Target, a HEPN domain-containing protein: MSQTEIRALLEKAKASLAAAQTLLREGYDDFAASRGYYAMFYVAEALLLALGHSYSKHAAVIAAFGREYAKTGVLDPKFHRLLLDAYRIRNVGDYEIGTPVPKEKAEDICHWAAEFIQAAETYLSKKSSSE

Starting binder, a 94-residue minibinder: SEEERRYLEAASRMKELAEEIIEVVARLWSKEDEDGKKHLESIRKYMEKLIKAIEKGASLKSLRGIVMDYKDNPKDFLEAHPELKELSDKLQAV

Backbone model:
Amino acid sequence: MSQTEIRALLEKAKASLAAAQTLLREGYDDFAASRGYYAMFYVAEALLLALGHSYSKHAAVIAAFGREYAKTGVLDPKFHRLLLDAYRIRNVGDYEIGTPVPKEKAEDICHWAAEFIQAAETYLSKKSSSE
Amino acid sequence: SEEERRYLEAASRMKELAEEIIEVVARLWSKEDEDGKKHLESIRKYMEKLIKAIEKGASLKSLRGIVMDYKDNPKDFLEAHPELKELSDKLQAV
């Protein structure tokens, strides 16, 4: 299990959220929603990698996160629902590139991503400490 | 100003690379099957949106965010096409 790789995924999550927030401020709401989703996706990947799991498909990552972290109550189950919501909102935008995402939805995804990053960092720091 | 000059140089370089990528898309079009053509169309649309954002004066941070999103969406396709990957890596490096 590579702590370096887990940290890199969390840094990608933070970089994606920062990009999303800039895009949101400047009115690029569809790109903001997409970057916010990727922020959450990288968090899910990091958490799964901490269990020694990795997947090549978005749907598999989302399902595995739900199974390993949400259904078990290890993290607040809301994060699986929010990740799935973000995935669906981003997919609507991606199916027709340039399809508008409502600003409110992009704002929601950025907020969800910030919350999810913090929850994951808290969890992973406690897991590391209680080794 | 120094900041304005840096912006113009970066934006001009990004636009140049985007136009080169569009030219590669055109060259690859006849060589790709139906799925490949969907990826090529997506790449062209991303580059057109990037160019439009530059023309509207988007901040460098926003332009870099658009490029970041671009590279994540057709990642496997870019890895399979070295000329597109090389230009896309250069675009991200701006």

The site is mostly helical. Target A19, L23, Y28 and F31 offer nonpolar surface, while E26, S34, R35, Y38, Y42 and R90 offer charges and hydrogen-bonding groups.

Every structure and binding effect described here is computed, not measured. Each variant mutates the incumbent, the best binder so far.

## Variant 1

Q: Binder S62 hydrogen-bonds to target E26 and touches Y28; binder I66, also in helix 3, rests on target L23 and F31. Does S62D with I66Y at least match the starting design?

A: No, it is predicted to fall far short. No reliable pose emerges; charge repulsion or crowding could be responsible.

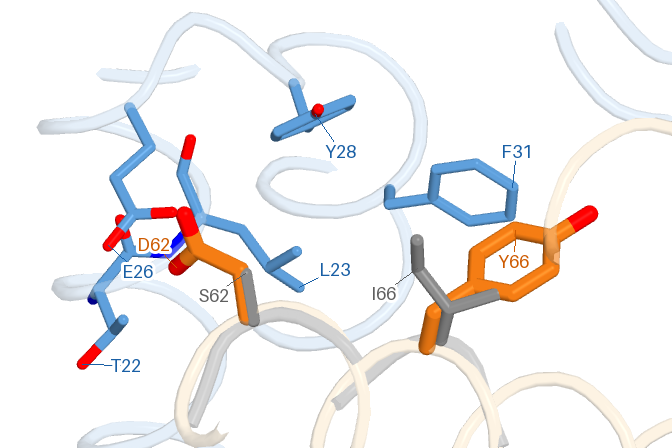
S62D and I66Y overlaid on the earlier pose near target E26 and F31, with old side chains gray, new ones orange and target residues blue. Each close-up shows one of several predicted models, with close polar atoms joined by dashes; some don't hold up in repeat predictions, and the text doesn't count them.

## Variant 2

Q: S62A removes the hydroxyl that bonds to target E26. Is the binder worse for it?

A: No, predicted binding is far better, making this the incumbent. Alanine only grazes target T22, L23 and E26. Its small size and preference for helices may outweigh the lost bond.

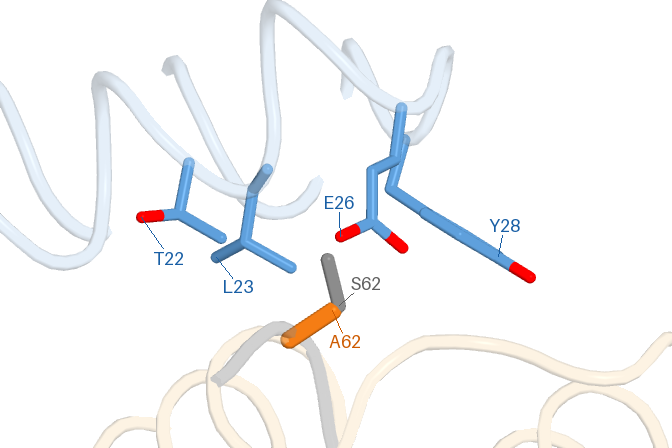
S62A beside target T22, L23, E26 and Y28.

## Variant 3

Q: In helix 3, binder D72 forms a salt bridge with target R35, touches Y38 and hydrogen-bonds to Y42; binder N73 bonds to target Y38 and R90. Do D72E and N73T make the binder less sticky?

A: Yes, far less, the prediction says. Glutamate keeps both tyrosine contacts but loses the salt bridge, perhaps through its extra length, and threonine makes no lasting contact.

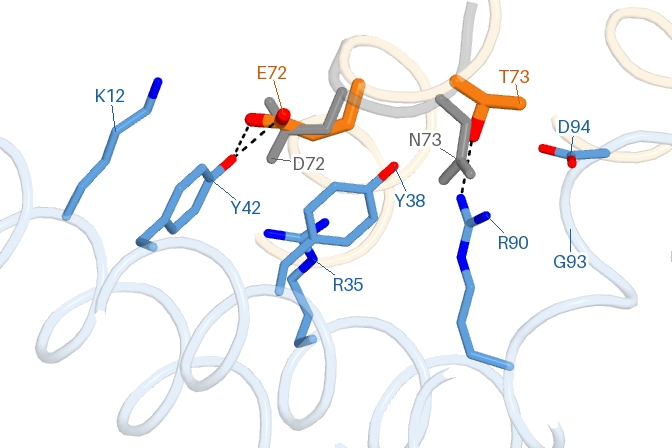
D72E and N73T with target R35, Y38, Y42 and R90.

## Variant 4

Q: In helix 3, binder G65 skims target A19, L23 and R35, while binder M68 lies against target A19 and R35. With G65L and M68D, which way would binding move?

A: Sharply downward, as modelled. Leucine meets target A19, T22 and L23, aspartate disengages, and the pose shifts, breaking the bond to target Y42. Added bulk or lost methionine packing could explain this.

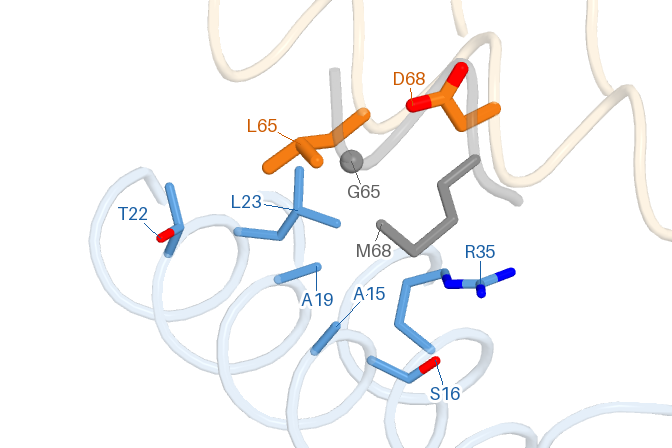
G65L and M68D near target A19, T22, L23 and R35.

## Variant 5

Q: D72Q neutralizes a side chain paired with target R35. Is this a gain-of-binding variant?

A: No, it is predicted to lose heavily. No dependable pose is found, suggesting that aspartate's charge, short reach or both matter here.

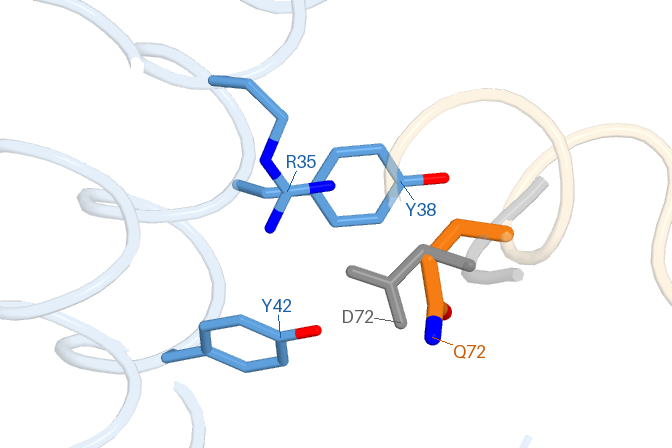
D72Q with target R35, Y38 and Y42.

## Variant 6

Q: Binder loop residue S59 hydrogen-bonds to target E26, and binder I66 touches target L23 and F31. Up, down or flat: how do S59T and I66L affect binding?

A: Far down, by prediction. Threonine keeps the bonds and adds packing against target E26, while leucine keeps isoleucine's partners. The contacts do not explain the drop.

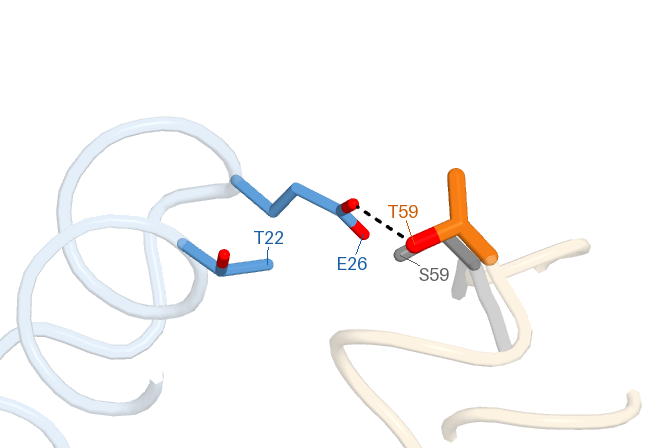
S59T beside target T22 and E26.

## Variant 7

Q: Binder A53, in helix 2, sits against target Y28. Is A53Y at least as good as the incumbent?

A: No, its predicted binding falls short. Tyrosine reaches both target Y28 and F31, so the added contact leaves the loss unexplained.

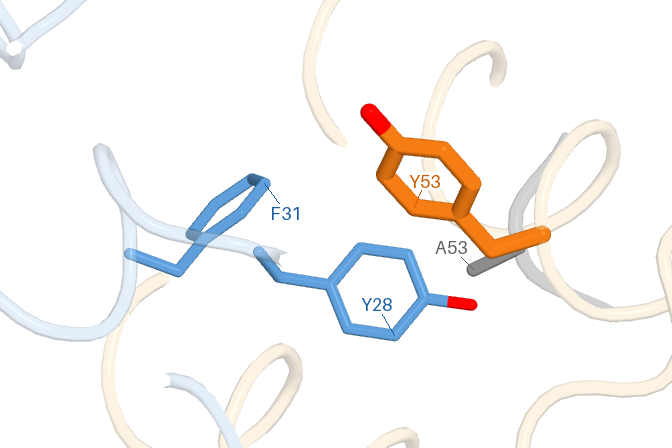
A53Y with target Y28 and F31.

## Variant 8

Q: N73A removes the amide that bonds to target Y38 and R90. Does the binder get worse?

A: No, computed binding is about the same, and the incumbent stays. Alanine merely brushes both residues, so those bonds seem dispensable.

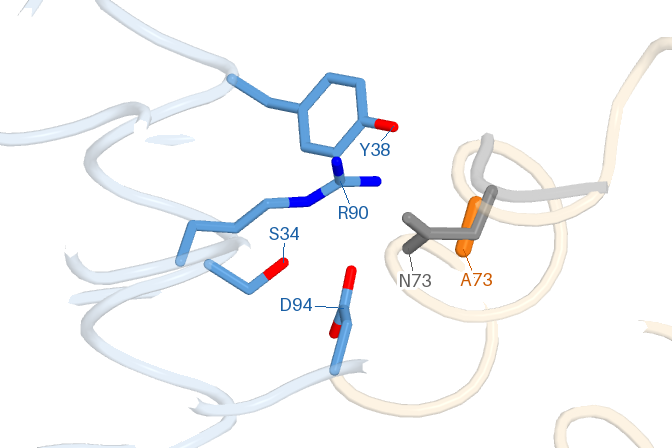
N73A near target Y38 and R90.

## Variant 9

Q: Binder K49, in helix 2, leans on target F31; binder K71, in helix 3, has no stable target partner. Do K49N and K71M reduce stickiness?

A: No, the binder is predicted to be stickier, and both join S62A in the incumbent. Asparagine still touches target F31, and methionine remains unengaged. The contacts reveal neither the cause nor which mutation helps.

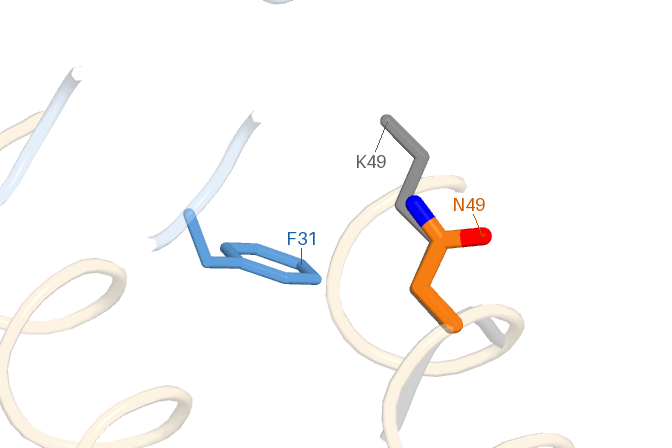
K49N beside target F31.

## Variant 10

Q: Binder Y70, in helix 3, makes no lasting target contact; binder N73 bonds to target Y38 and R90. If the incumbent acquires Y70H and N73A, where does binding go?

A: Downward, in the prediction. Neither new residue engages the target, and binder D69 loses target F31 and S34. Since N73A alone is neutral in the previous incumbent, Y70H is the likelier cause, perhaps by unsettling the helix.

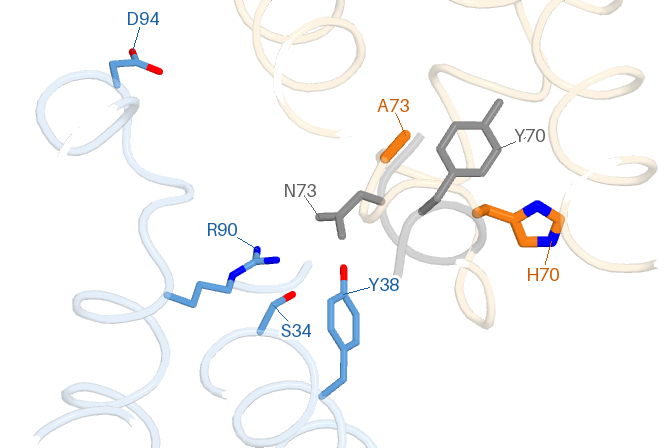
Y70H and N73A with target S34, Y38 and R90.

## Variant 11

Q: Binder M68 touches target A19 and R35. Its neighbor D69 rests on target F31, hydrogen-bonds to S34 and forms a salt bridge with R35. Does M68Q with D69E count as a gain of binding?

A: No, a large loss is predicted. Glutamate keeps those interactions, but glutamine scarcely reaches target R35, and binder D72 loses target Y38 and Y42. Preserving the charge pair is apparently not enough.

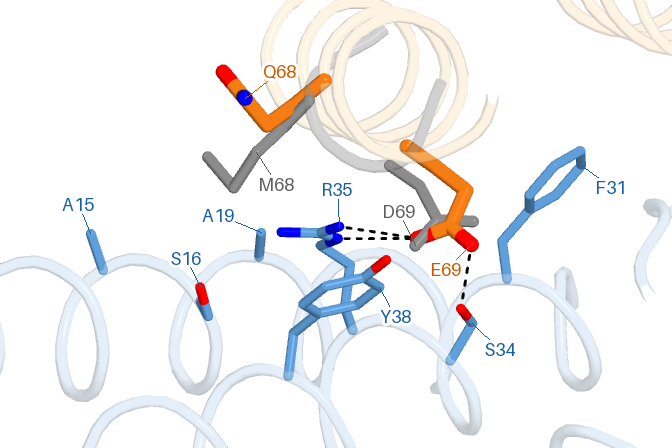
M68Q and D69E near target A19, F31, S34 and R35.

## Variant 12

Q: Binder Y46, in helix 2, contacts target F31, and binder D69 pairs with target R35. Do Y46V and D69T leave binding up, down or flat?

A: Steeply down, as computed. Both new residues touch target F31, but a hydrogen bond replaces the salt bridge to R35. The missing charge or the missing ring may matter.

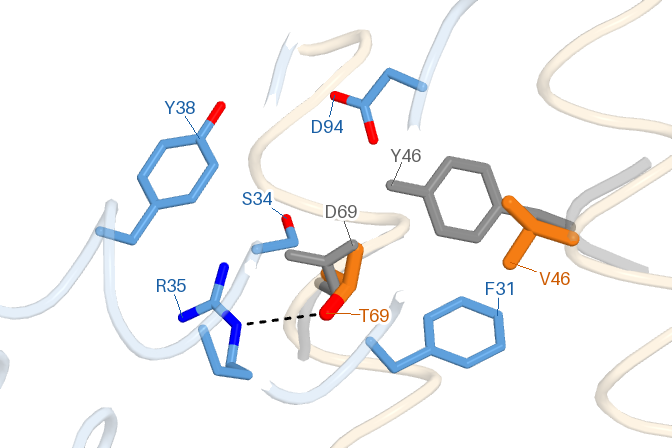
Y46V and D69T with target F31, S34 and R35.

## Variant 13

Q: Binder loop residue A58 touches target Y28, and binder I66 meets target L23 and F31. Does A58V with I66Y clear the incumbent's bar?

A: No, it misses by a wide predicted margin. No trustworthy pose results; either larger side chain might crowd this patch.

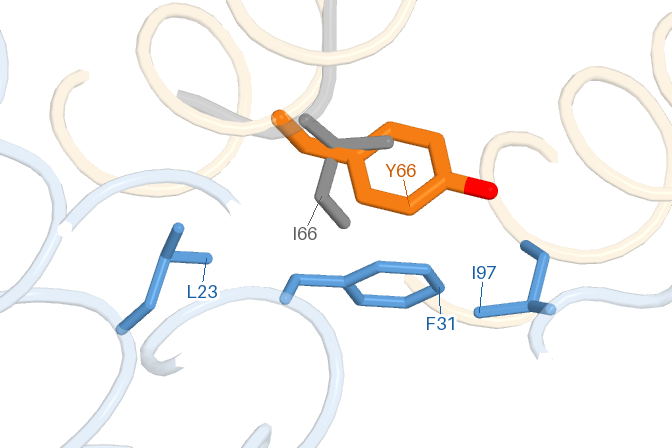
I66Y near target L23, F31 and I97.

## Variant 14

Q: Binder K61, in helix 3, grazes target T22. Is binding worse after K61E?

A: No, it is predicted to be similar, and the mutation is not kept. Glutamate packs against target T22 and hydrogen-bonds to it, perhaps merely replacing bonds to water.

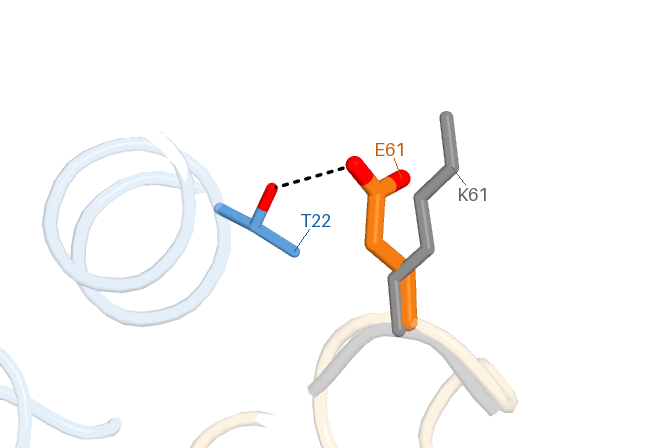
K61E beside target T22.

## Variant 15

Q: Binder A62 lightly contacts target T22, L23 and E26. Does A62Y make the binder less sticky?

A: Yes, much less, as modelled. The binder cannot be placed reliably, suggesting that there is no room for a ring here.

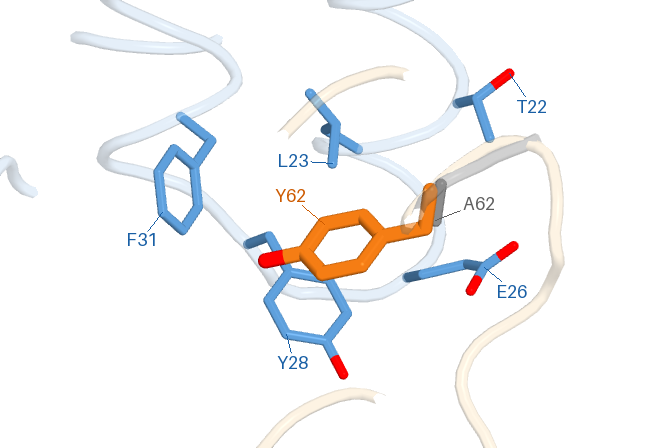
A62Y overlaid on the earlier pose near target T22, L23, E26 and Y28.

## Variant 16

Q: Binder E23, in helix 1, has no regular target partner. Which way would E23A move binding?

A: Probably nowhere: the prediction is flat, and the incumbent stays. Alanine is also out of contact, which likely explains the indifference.

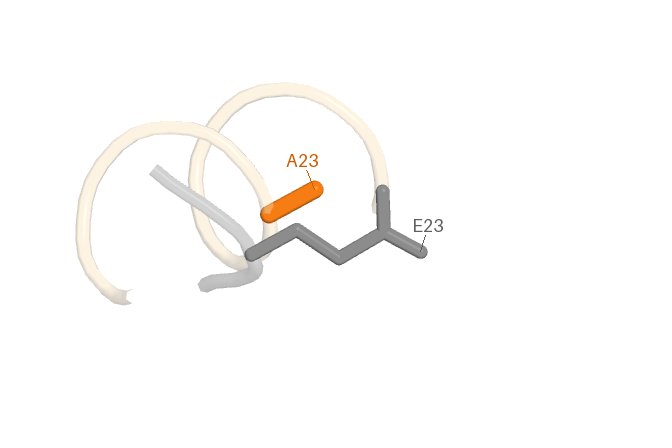
E23A, with no target residue close enough to draw.

## Variant 17

Q: Binder A58 lies against target Y28, and binder I66 against target L23 and F31. Is A58V with I66P a gain-of-binding variant?

A: No, predicted binding falls greatly. No convincing pose appears. Proline may disrupt helix 3, although valine could contribute.

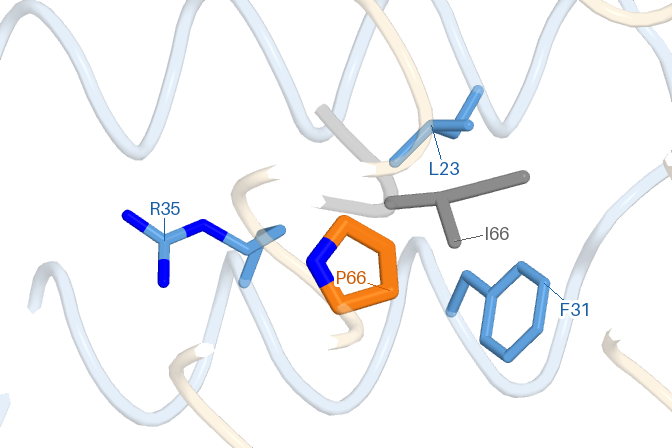
I66P with target L23, F31 and R35.

## Variant 18

Q: Binder M68 contacts target A19 and R35, while binder D72 engages target R35, Y38 and Y42. Up, down or flat with M68Q and D72W?

A: Far down, by computation. The pose is uncertain, plausibly because nonpolar packing and a charge are sacrificed while a bulky ring is added.

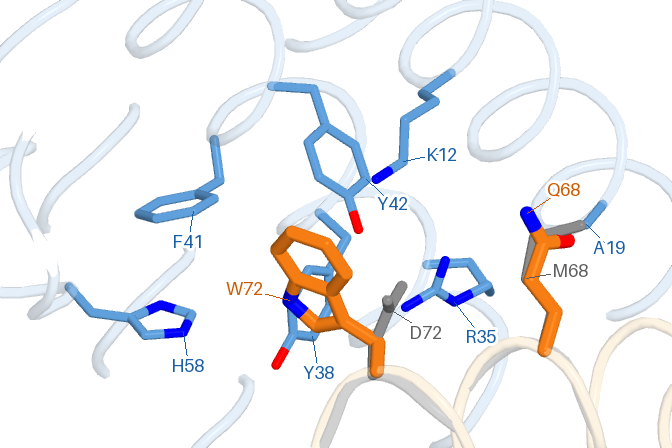
M68Q and D72W overlaid on the earlier pose near target A19, R35, Y38 and Y42.

## Variant 19

Q: Binder G65 sits close to target A19, L23 and R35, and binder D69 pairs with that arginine. Does G65W with D69F measure up to the incumbent?

A: No, it is expected to bind far worse. No clear pose forms. The rings may hold the helix away from the target, and phenylalanine cannot supply a salt bridge.

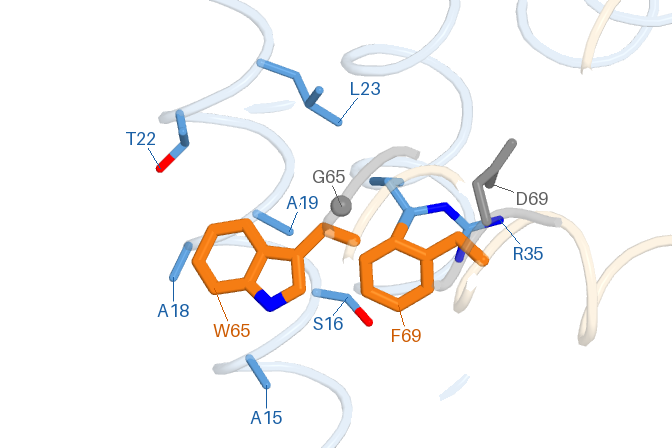
G65W and D69F near target A19, T22, L23 and R35.

## The final design

The best design carries S62A, K49N and K71M and is predicted to bind far better than the start: SEEERRYLEAASRMKELAEEIIEVVARLWSKEDEDGKKHLESIRKYMENLIKAIEKGASLKALRGIVMDYMDNPKDFLEAHPELKELSDKLQAV

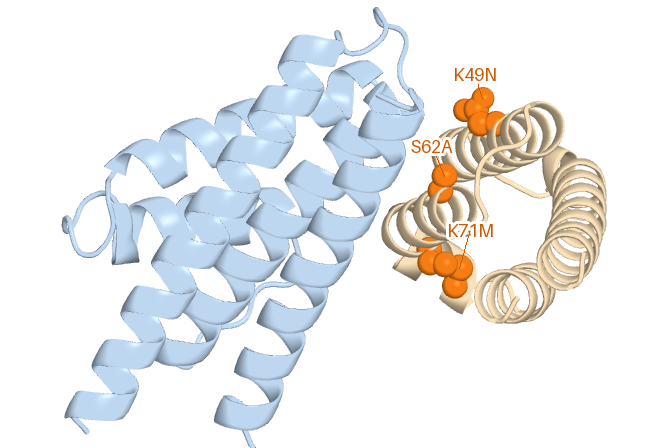
The final complex, with the target pale blue, the binder pale orange and the mutated side chains as orange spheres.

## What this target wants

The predictions favor an interface carried by binder helix 3. Binder D69 and D72 pair with target R35 and hydrogen-bond to target S34 and Y42, respectively. The case for aspartate is clearest at 72, the only one of the two mutated alone. Nonpolar binder I66 and M68 cover target L23, F31 and A19, though their replacements all come with a second mutation.

Around this core, binder Y46 and N49 meet target F31, binder A53 and A58 meet target Y28, and binder S59 bonds to target E26. The predictions favor a small alanine at binder position 62, and K49N with K71M as a pair. They tolerate E23A, K61E and N73A individually.

They argue against tyrosine at binder positions 53 and 62 and, on evidence from paired mutations, against enlarging G65 or replacing I66, M68, D69 or Y70. Extra contacts alone do not ensure better predicted binding.